The target is the mercuric transport protein periplasmic component from Candidatus Thioglobus sp.

Target sequence: MLCMMLLVGGSAVALEKLKMVSLAVPTMNCAMCPITVSKSLMNIPGVQIVDAQLEEGIVQVSFNDQVTGIDAMTYATKMAGYPSYLIKE

Starting nanobody, numbered sequentially along the chain: QVQLQESGGGLVQAGGSLRLSCAGSGRTSSILAVAWFRQAPGKEREFVSSISLSGGNTVYRDSVKGRFTIARDNAANAVYLQMNSLKPEDTAVYYCAAAVDDDLEDYWGQGTQVTVSS

Folding the sequences together gives this model.
Amino acid sequence: MLCMMLLVGGSAVALEKLKMVSLAVPTMNCAMCPITVSKSLMNIPGVQIVDAQLEEGIVQVSFNDQVTGIDAMTYATKMAGYPSYLIKE
Amino acid sequence: QVQLQESGGGLVQAGGSLRLSCAGSGRTSSILAVAWFRQAPGKEREFVSSISLSGGNTVYRDSVKGRFTIARDNAANAVYLQMNSLKPEDTAVYYCAAAVDDDLEDYWGQGTQVTVSS
Repeated sequence: MLCMMLLVGGSAVALEKLKMVSLAVPTMNCAMCPITVSKSLMNIPGVQIVDAQLEEGIVQVSFNDQVTGIDAMTYATKMAGYPSYLIKE
Repeated sequence: QVQLQESGGGLVQAGGSLRLSCAGSGRTSSILAVAWFRQAPGKEREFVSSISLSGGNTVYRDSVKGRFTIARDNAANAVYLQMNSLKPEDTAVYYCAAAVDDDLEDYWGQGTQVTVSS
């Protein structure tokens, strides 16, 4: 009998739980600055979404906290020339 | 190679005001940004406000917006935090920190106590 019992995973709604944080990036003060900051964060494995808000001086980061964390993010922005600080509300 | 010293803390009644100062010495021309943090007993240190020393841009945590103002005083080689409409939950040790462009570590002051009585 070669009829494999194929396990059809129905639409598994295993939602990946992302954390969201805000980082203060006071040196982000030019039109190109958000692009550089965003690229530095998007290069980190586990970061999914980056929203850099030039007028607010903040960047919002959605990430998998099982893969990466805040220290990796603040290090990456610092290495790009943009020191950042976690804003824990 | 940067040293920071906070001053201006003290005891104040709710609704009152204090002005904290963060005075820098050493290689202060290398400082990119200054931030204020605070830590209440038994709590984690939390961000309060930051200022860019290149552009003057400021960032505040939501709970202090409209009450606190961060600014630099170039003549005094200092950054200050004007704290108005103080609340008991603002009670903490306040620290300033500097980010320097050629050093991965931040430089920290020793802290100044702010106590807001109800």

All structures and binding effects here are computed predictions, and none has been measured.

## Variant 1: L32N/E105L

One would expect L32N/E105L to bind much more weakly than the starting design, our first parent. In that parent, CDR1 Leu32 packs against target Pro83, and CDR3 Glu105 grazes target Lys78. The variant has no reliable pose. Losing either the hydrophobic contact or the negative charge could be responsible.

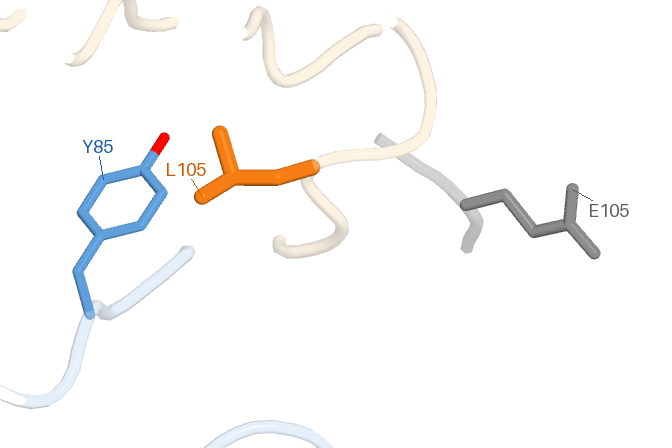
E105L on the parent's pose near target Tyr85, with the old side chain gray, the new one orange and target residues blue. Here and below, any dashes link polar atoms that lie close in one sampled model; a bond that most other predictions lack is treated as absent in the text.

## Variant 2: L104H/D106E

In our computational screen, L104H/D106E is predicted to weaken binding sharply. CDR3 Leu104 normally rests on target Tyr75 and Met79 and hydrogen-bonds through its backbone to Lys78, with which binder Asp106 forms a salt bridge. Histidine is more polar and glutamate longer, but with no dependable pose their effects cannot be separated.

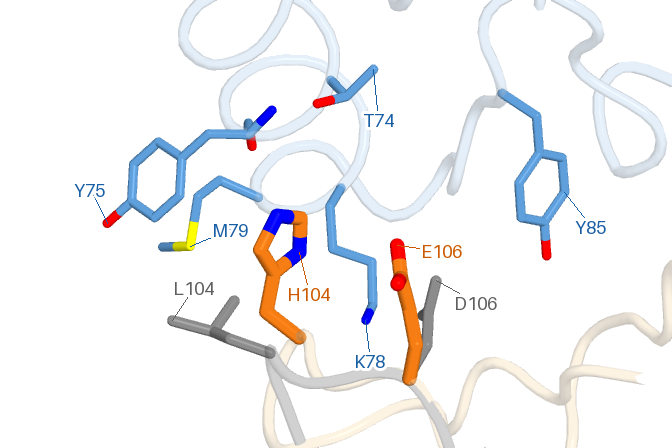
L104H/D106E on the parent's pose, with target Tyr75, Lys78 and Met79.

## Variant 3: A35R

With A35R, the nanobody's predicted hold on the target loosens greatly. CDR1 Ala35 packs against target Tyr85, and the variant cannot be placed with confidence. A long, charged side chain probably has no room beside this ring.

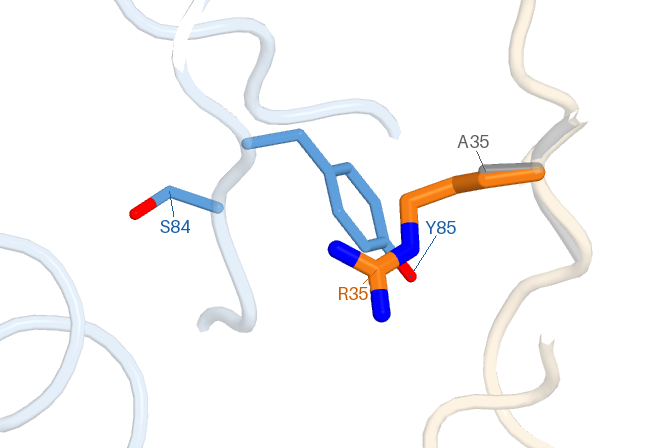
A35R on the parent's pose, with target Ser84 and Tyr85.

## Variant 4: A33G/N57M

A33G/N57M sends computed binding far below the parent's. CDR1 Ala33 lightly touches target Pro26, Thr27 and Tyr85, while CDR2 Asn57 brushes Pro26, Met28 and Asn29. No convincing complex emerges, perhaps because glycine loosens CDR1 or methionine crowds the target loop.

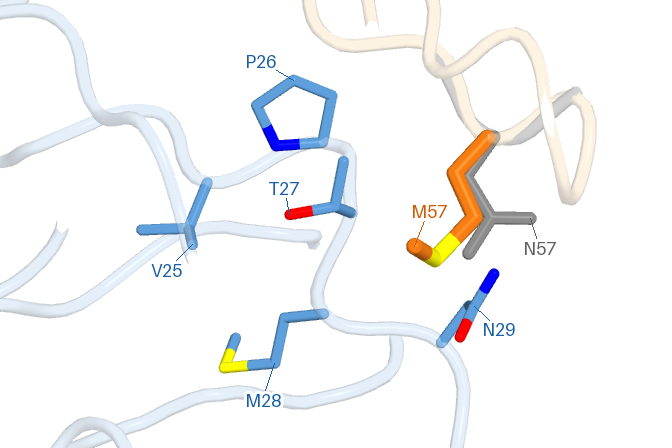
N57M on the parent's pose, beside target Val25 through Asn29.

## Variant 5: E105Y/D106E

Carrying E105Y/D106E, the binder is predicted to bind far worse than the parent. The pair removes one CDR3 charge near target Lys78 and lengthens the side chain that forms the salt bridge. The pose becomes uncertain, and either mutation could be the cause.

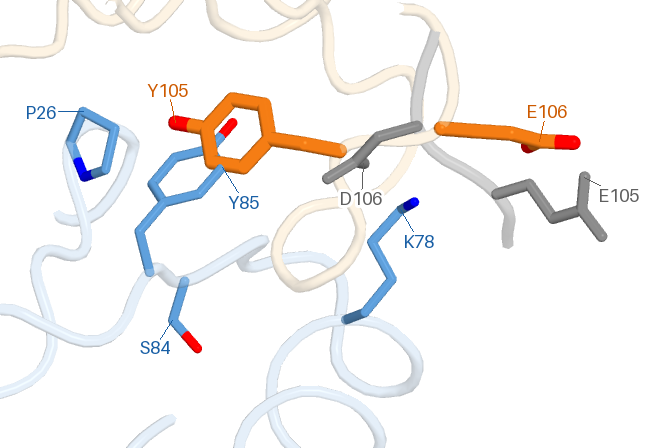
E105Y/D106E on the parent's pose, with target Pro26, Lys78, Ser84 and Tyr85.

## Variant 6: N57S/L104Y

Modelled binding strength for N57S/L104Y is lower than for the parent. Binder Ser57 still skims target Pro26 and Asn29 but no longer Met28. Binder Tyr104 keeps the packing on target Tyr75 and Met79 but loses the backbone hydrogen bond to Lys78, possibly because its ring displaces CDR3.

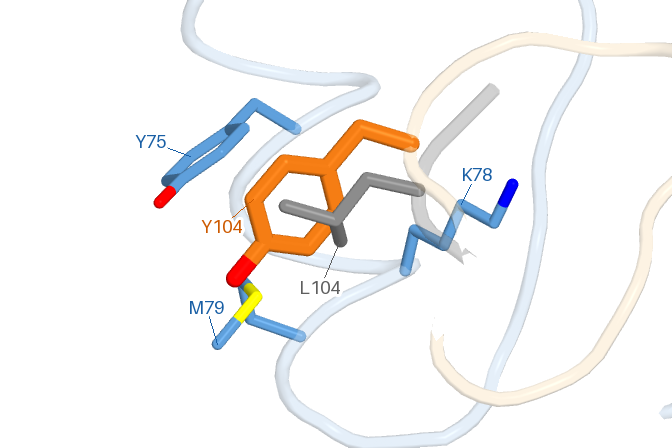
L104Y with target Tyr75, Lys78 and Met79.

## Variant 7: N57G

One would expect N57G to bind more tightly than the parent. Binder Gly57 gives up the faint contacts with target Met28 and Asn29 and only grazes Pro26. No new contact explains the gain, though glycine may let CDR2 settle more comfortably against the target loop. This variant becomes the parent.

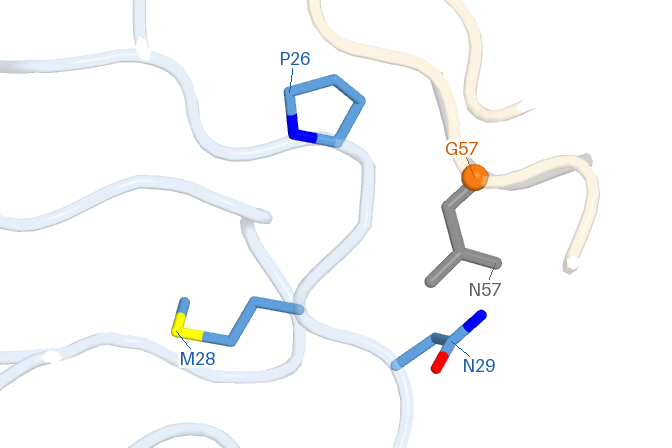
N57G with target Pro26, Met28 and Asn29.

## Variant 8: D102G

D102G is predicted to leave binding essentially unchanged. Neither aspartate nor glycine at this CDR3 position makes lasting contact with the target, so the side chain appears dispensable. The parent keeps Asp102.

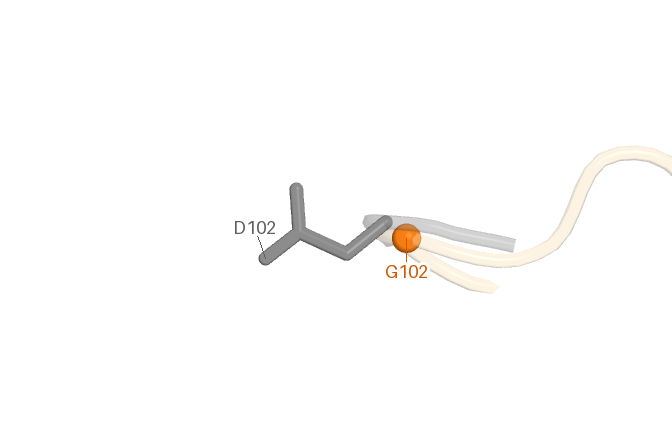
D102G, with no target residue close enough to draw.

## Variant 9: D106R

With D106R, the modelled grip on the target slackens drastically. Binder Asp106 pairs with target Lys78, whereas arginine would bring two positive charges together. That repulsion plausibly explains the lack of a reliable pose.

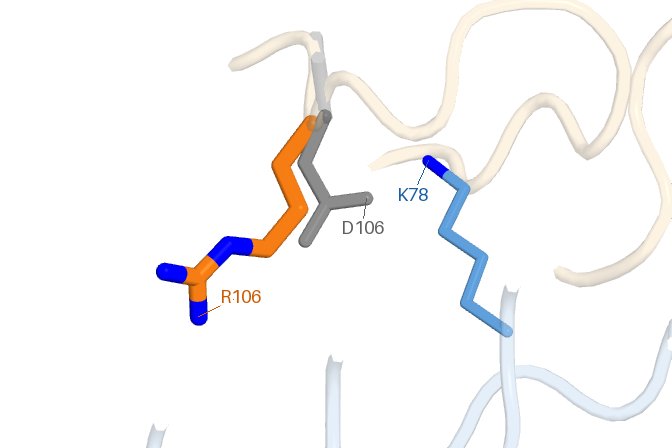
D106R on the parent's pose, with target Lys78.

## Variant 10: I51L

I51L puts predicted binding far below the parent's. Both side chains at this CDR2 position only brush target Pro26. The variant even gains backbone hydrogen bonds from binder Gly55 to target Asn29 and from binder Gly57 to target Pro26, so the contacts do not explain the drop.

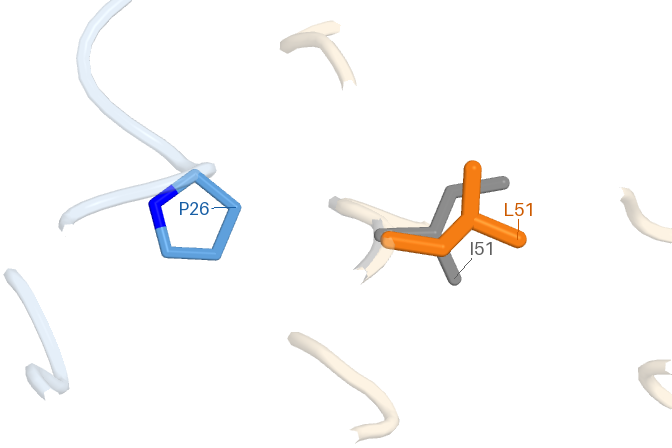
I51L with target Pro26.

## Variant 11: A99P/D106E

Carrying A99P/D106E, the nanobody is expected to bind much worse than the parent. CDR3 Ala99 normally packs against target Pro83, and the variant's pose is unreliable. Proline may distort the loop, although D106E has now appeared in three pairs that fare badly and is also suspect.

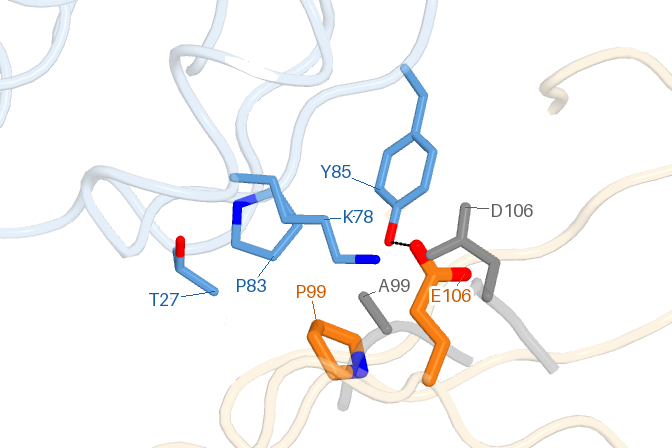
A99P/D106E with target Thr27, Lys78, Pro83 and Tyr85.

## Variant 12: A33L

Computed binding strength for A33L is far lower than for the parent. Leucine turns the light touches of binder Ala33 into packing against target Pro26, Pro83 and Tyr85, but binder Ser50 loses its contact with Tyr85. The extra bulk may wedge apart surfaces that already fit.

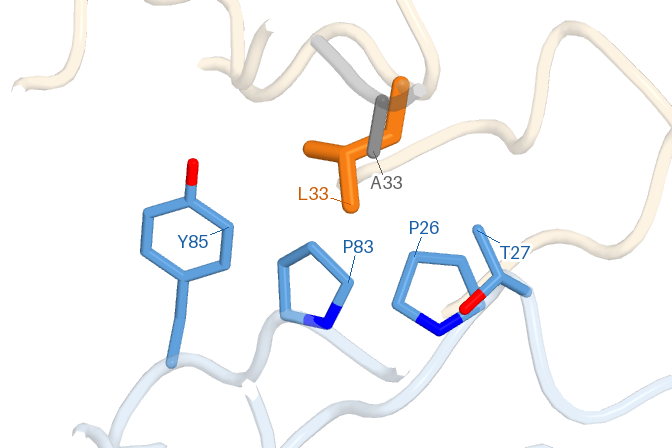
A33L with target Pro26, Thr27, Pro83 and Tyr85.

## Variant 13: V34G

One would expect V34G to bind much more weakly than the parent. This CDR1 position makes only glancing contact with target Tyr85 before and after, which leaves the result unexplained. Valine may instead support the nanobody's own fold.

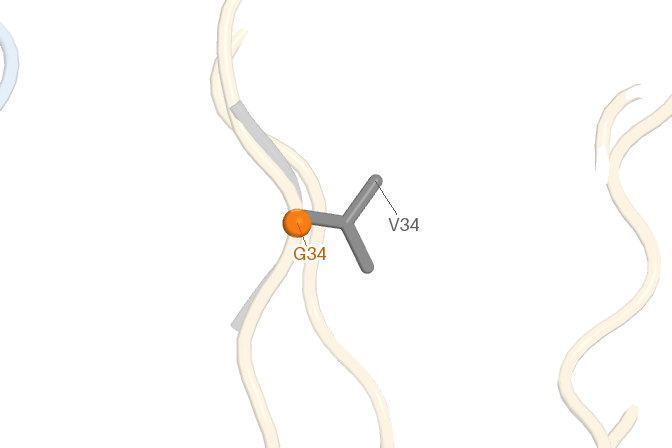
V34G, with no target residue close enough to draw.

## Variant 14: D103R

D103R is predicted to weaken binding severely. CDR3 Asp103 makes a backbone hydrogen bond to target Lys78, and the variant has no trustworthy pose. Although that bond does not use the binder's side chain, a positive charge so near the lysine is probably unfavorable.

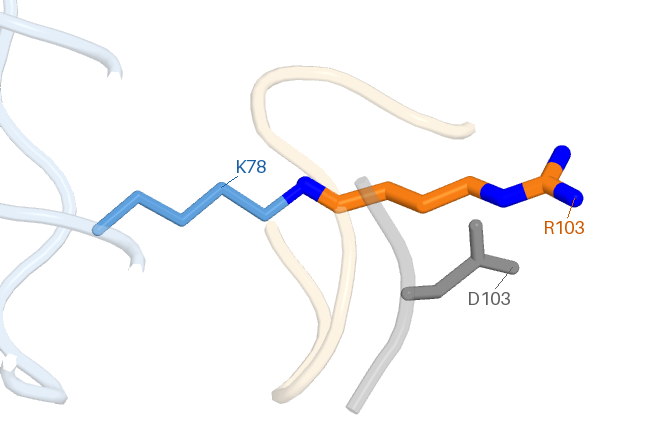
D103R with target Lys78.

## Variant 15: S50T/D102G

With S50T/D102G, the predicted hold on the target tightens. CDR2 Thr50 packs against target Pro26 and Tyr85 as serine did, while binder Val59 stops packing on Pro26 and Gly102 stays clear of the target. Since D102G alone was neutral, threonine is the likelier contributor, its extra methyl perhaps filling space between the two rings. Both mutations enter the parent.

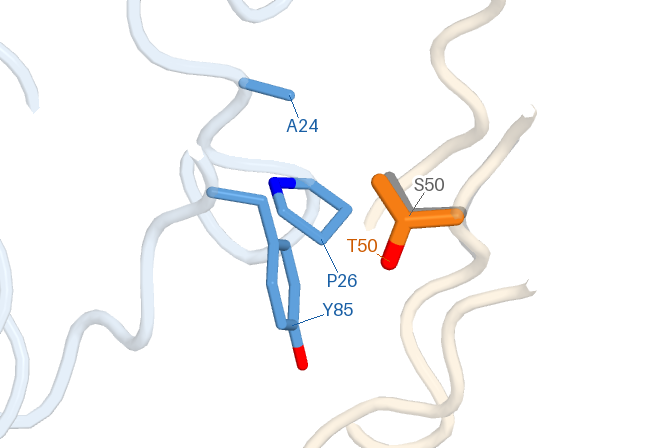
S50T with target Ala24, Pro26 and Tyr85.

## Variant 16: T50S/S52N

T50S/S52N lowers computed binding steeply from the new parent's. It removes the added methyl and enlarges CDR2 Ser52, which packs against target Pro26 and Thr27. No credible pose remains. Earlier parents docked with Ser50, so crowding by asparagine is the stronger suspect.

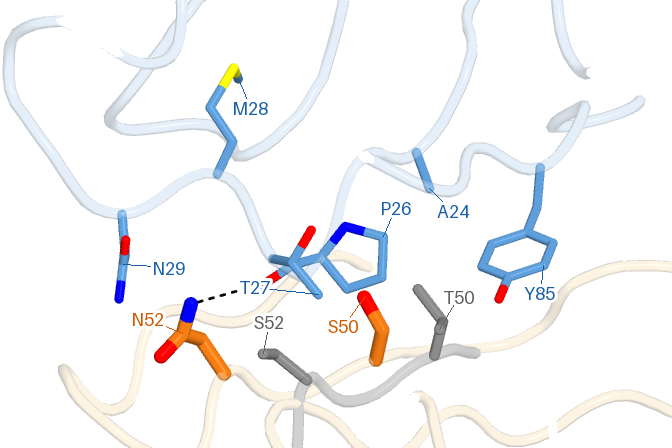
T50S/S52N with target Ala24, Pro26, Thr27, Asn29 and Tyr85.

## Variant 17: G57L/V100T

Carrying G57L/V100T, the binder is predicted to bind far worse than the parent. Binder Gly57 now shares a backbone-to-backbone hydrogen bond with target Pro26, and CDR3 Val100 grazes target Lys78. The variant cannot be placed reliably. Leucine may obstruct the close approach of CDR2, though V100T could also contribute.

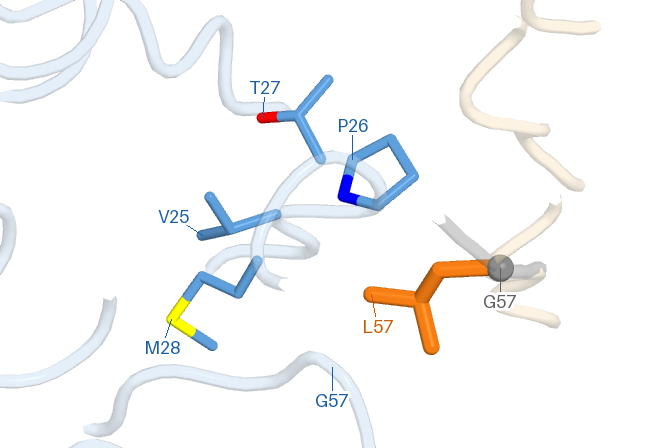
G57L on the parent's pose, with target Val25 through Met28 and target Gly57.

## Variant 18: S52W/L104M

Predicted binding strength for S52W/L104M is far lower than for the parent, and the pose is uncertain. Tryptophan may be too large where binder Ser52 meets target Pro26 and Thr27. Methionine also replaces binder Leu104, which in this parent packs on target Tyr75 and hydrogen-bonds to Lys78, so the cause is not isolated.

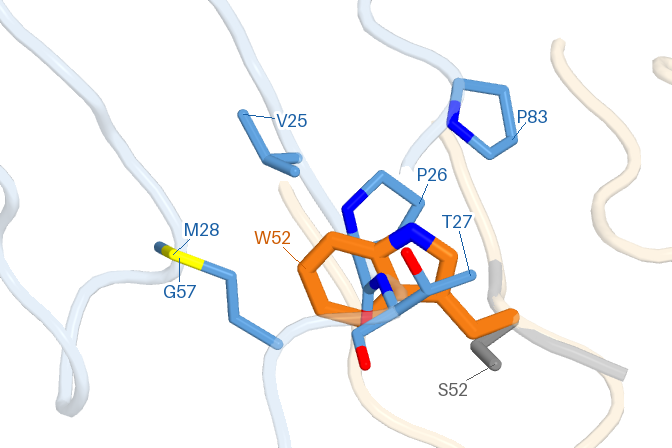
S52W on the parent's pose, with target Val25 through Met28, Gly57 and Pro83.

## Variant 19: L104P/E105D

One would expect L104P/E105D to bind more tightly than the parent. Binder Pro104 keeps the Tyr75 packing and the backbone bond to target Lys78, and regains contact with Met79. Binder Asp105 adds its own backbone hydrogen bond to Lys78, and Leu32 gains packing on target Gly81. Proline may stiffen CDR3 in a suitable shape, but the credit belongs to the pair, and both are kept.

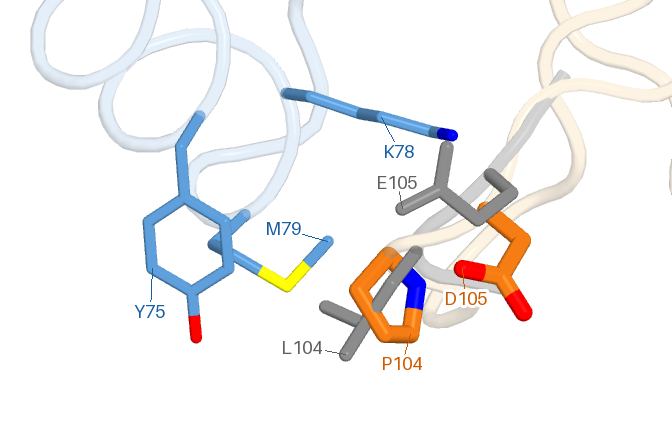
L104P/E105D with target Tyr75, Lys78 and Met79.

## What the predictions favor

The best design carries S50T/N57G/D102G/L104P/E105D. It has a confidently modelled interface and is predicted to bind far better than the start.

Final sequence: QVQLQESGGGLVQAGGSLRLSCAGSGRTSSILAVAWFRQAPGKEREFVSTISLSGGGTVYRDSVKGRFTIARDNAANAVYLQMNSLKPEDTAVYYCAAAVDGDPDDYWGQGTQVTVSS

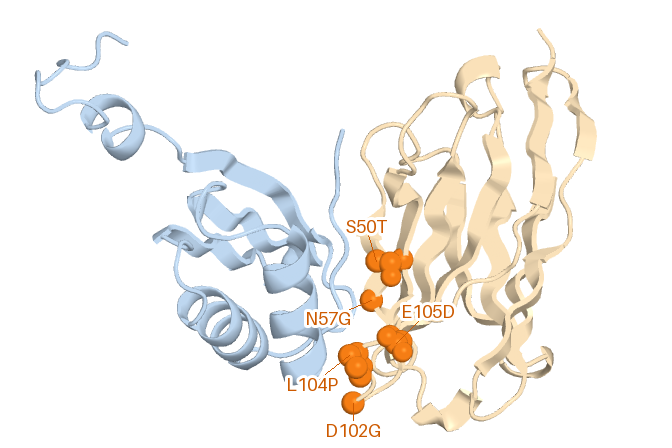
The final complex, with the target pale blue, the binder pale orange and side chains that differ from the start as orange spheres.

Around target Tyr85, Pro83 and Pro26, the predictions favor a close fit with little added bulk. Keep the binder's Ala33, Ala35, Ser52 and Ala99 small, with threonine at 50 and glycine at 57. Binder Leu32 supplies hydrophobic packing on target Gly81 and Pro83, Phe37 and Phe47 meet Tyr85, and Phe47 and Val59 cover Ala24.

At target Lys78, they favor an acidic CDR3, with backbone hydrogen bonds from positions 103 to 105 and a salt bridge from Asp106. A compact, nonpolar Pro104 suits neighboring target Tyr75 and Met79. Framework Glu44 and Arg61 pair with target Lys88 and Glu89 respectively, though neither was varied.

The predictions argue against arginine at binder positions 35, 103 and 106, and against leucine at 33. Glutamate at 106 and larger residues at 52 are doubtful, but were tried only alongside other mutations. Binder Val34 and Ile51 are best retained despite their faint contacts, and additional contacts alone do not ensure better predicted binding.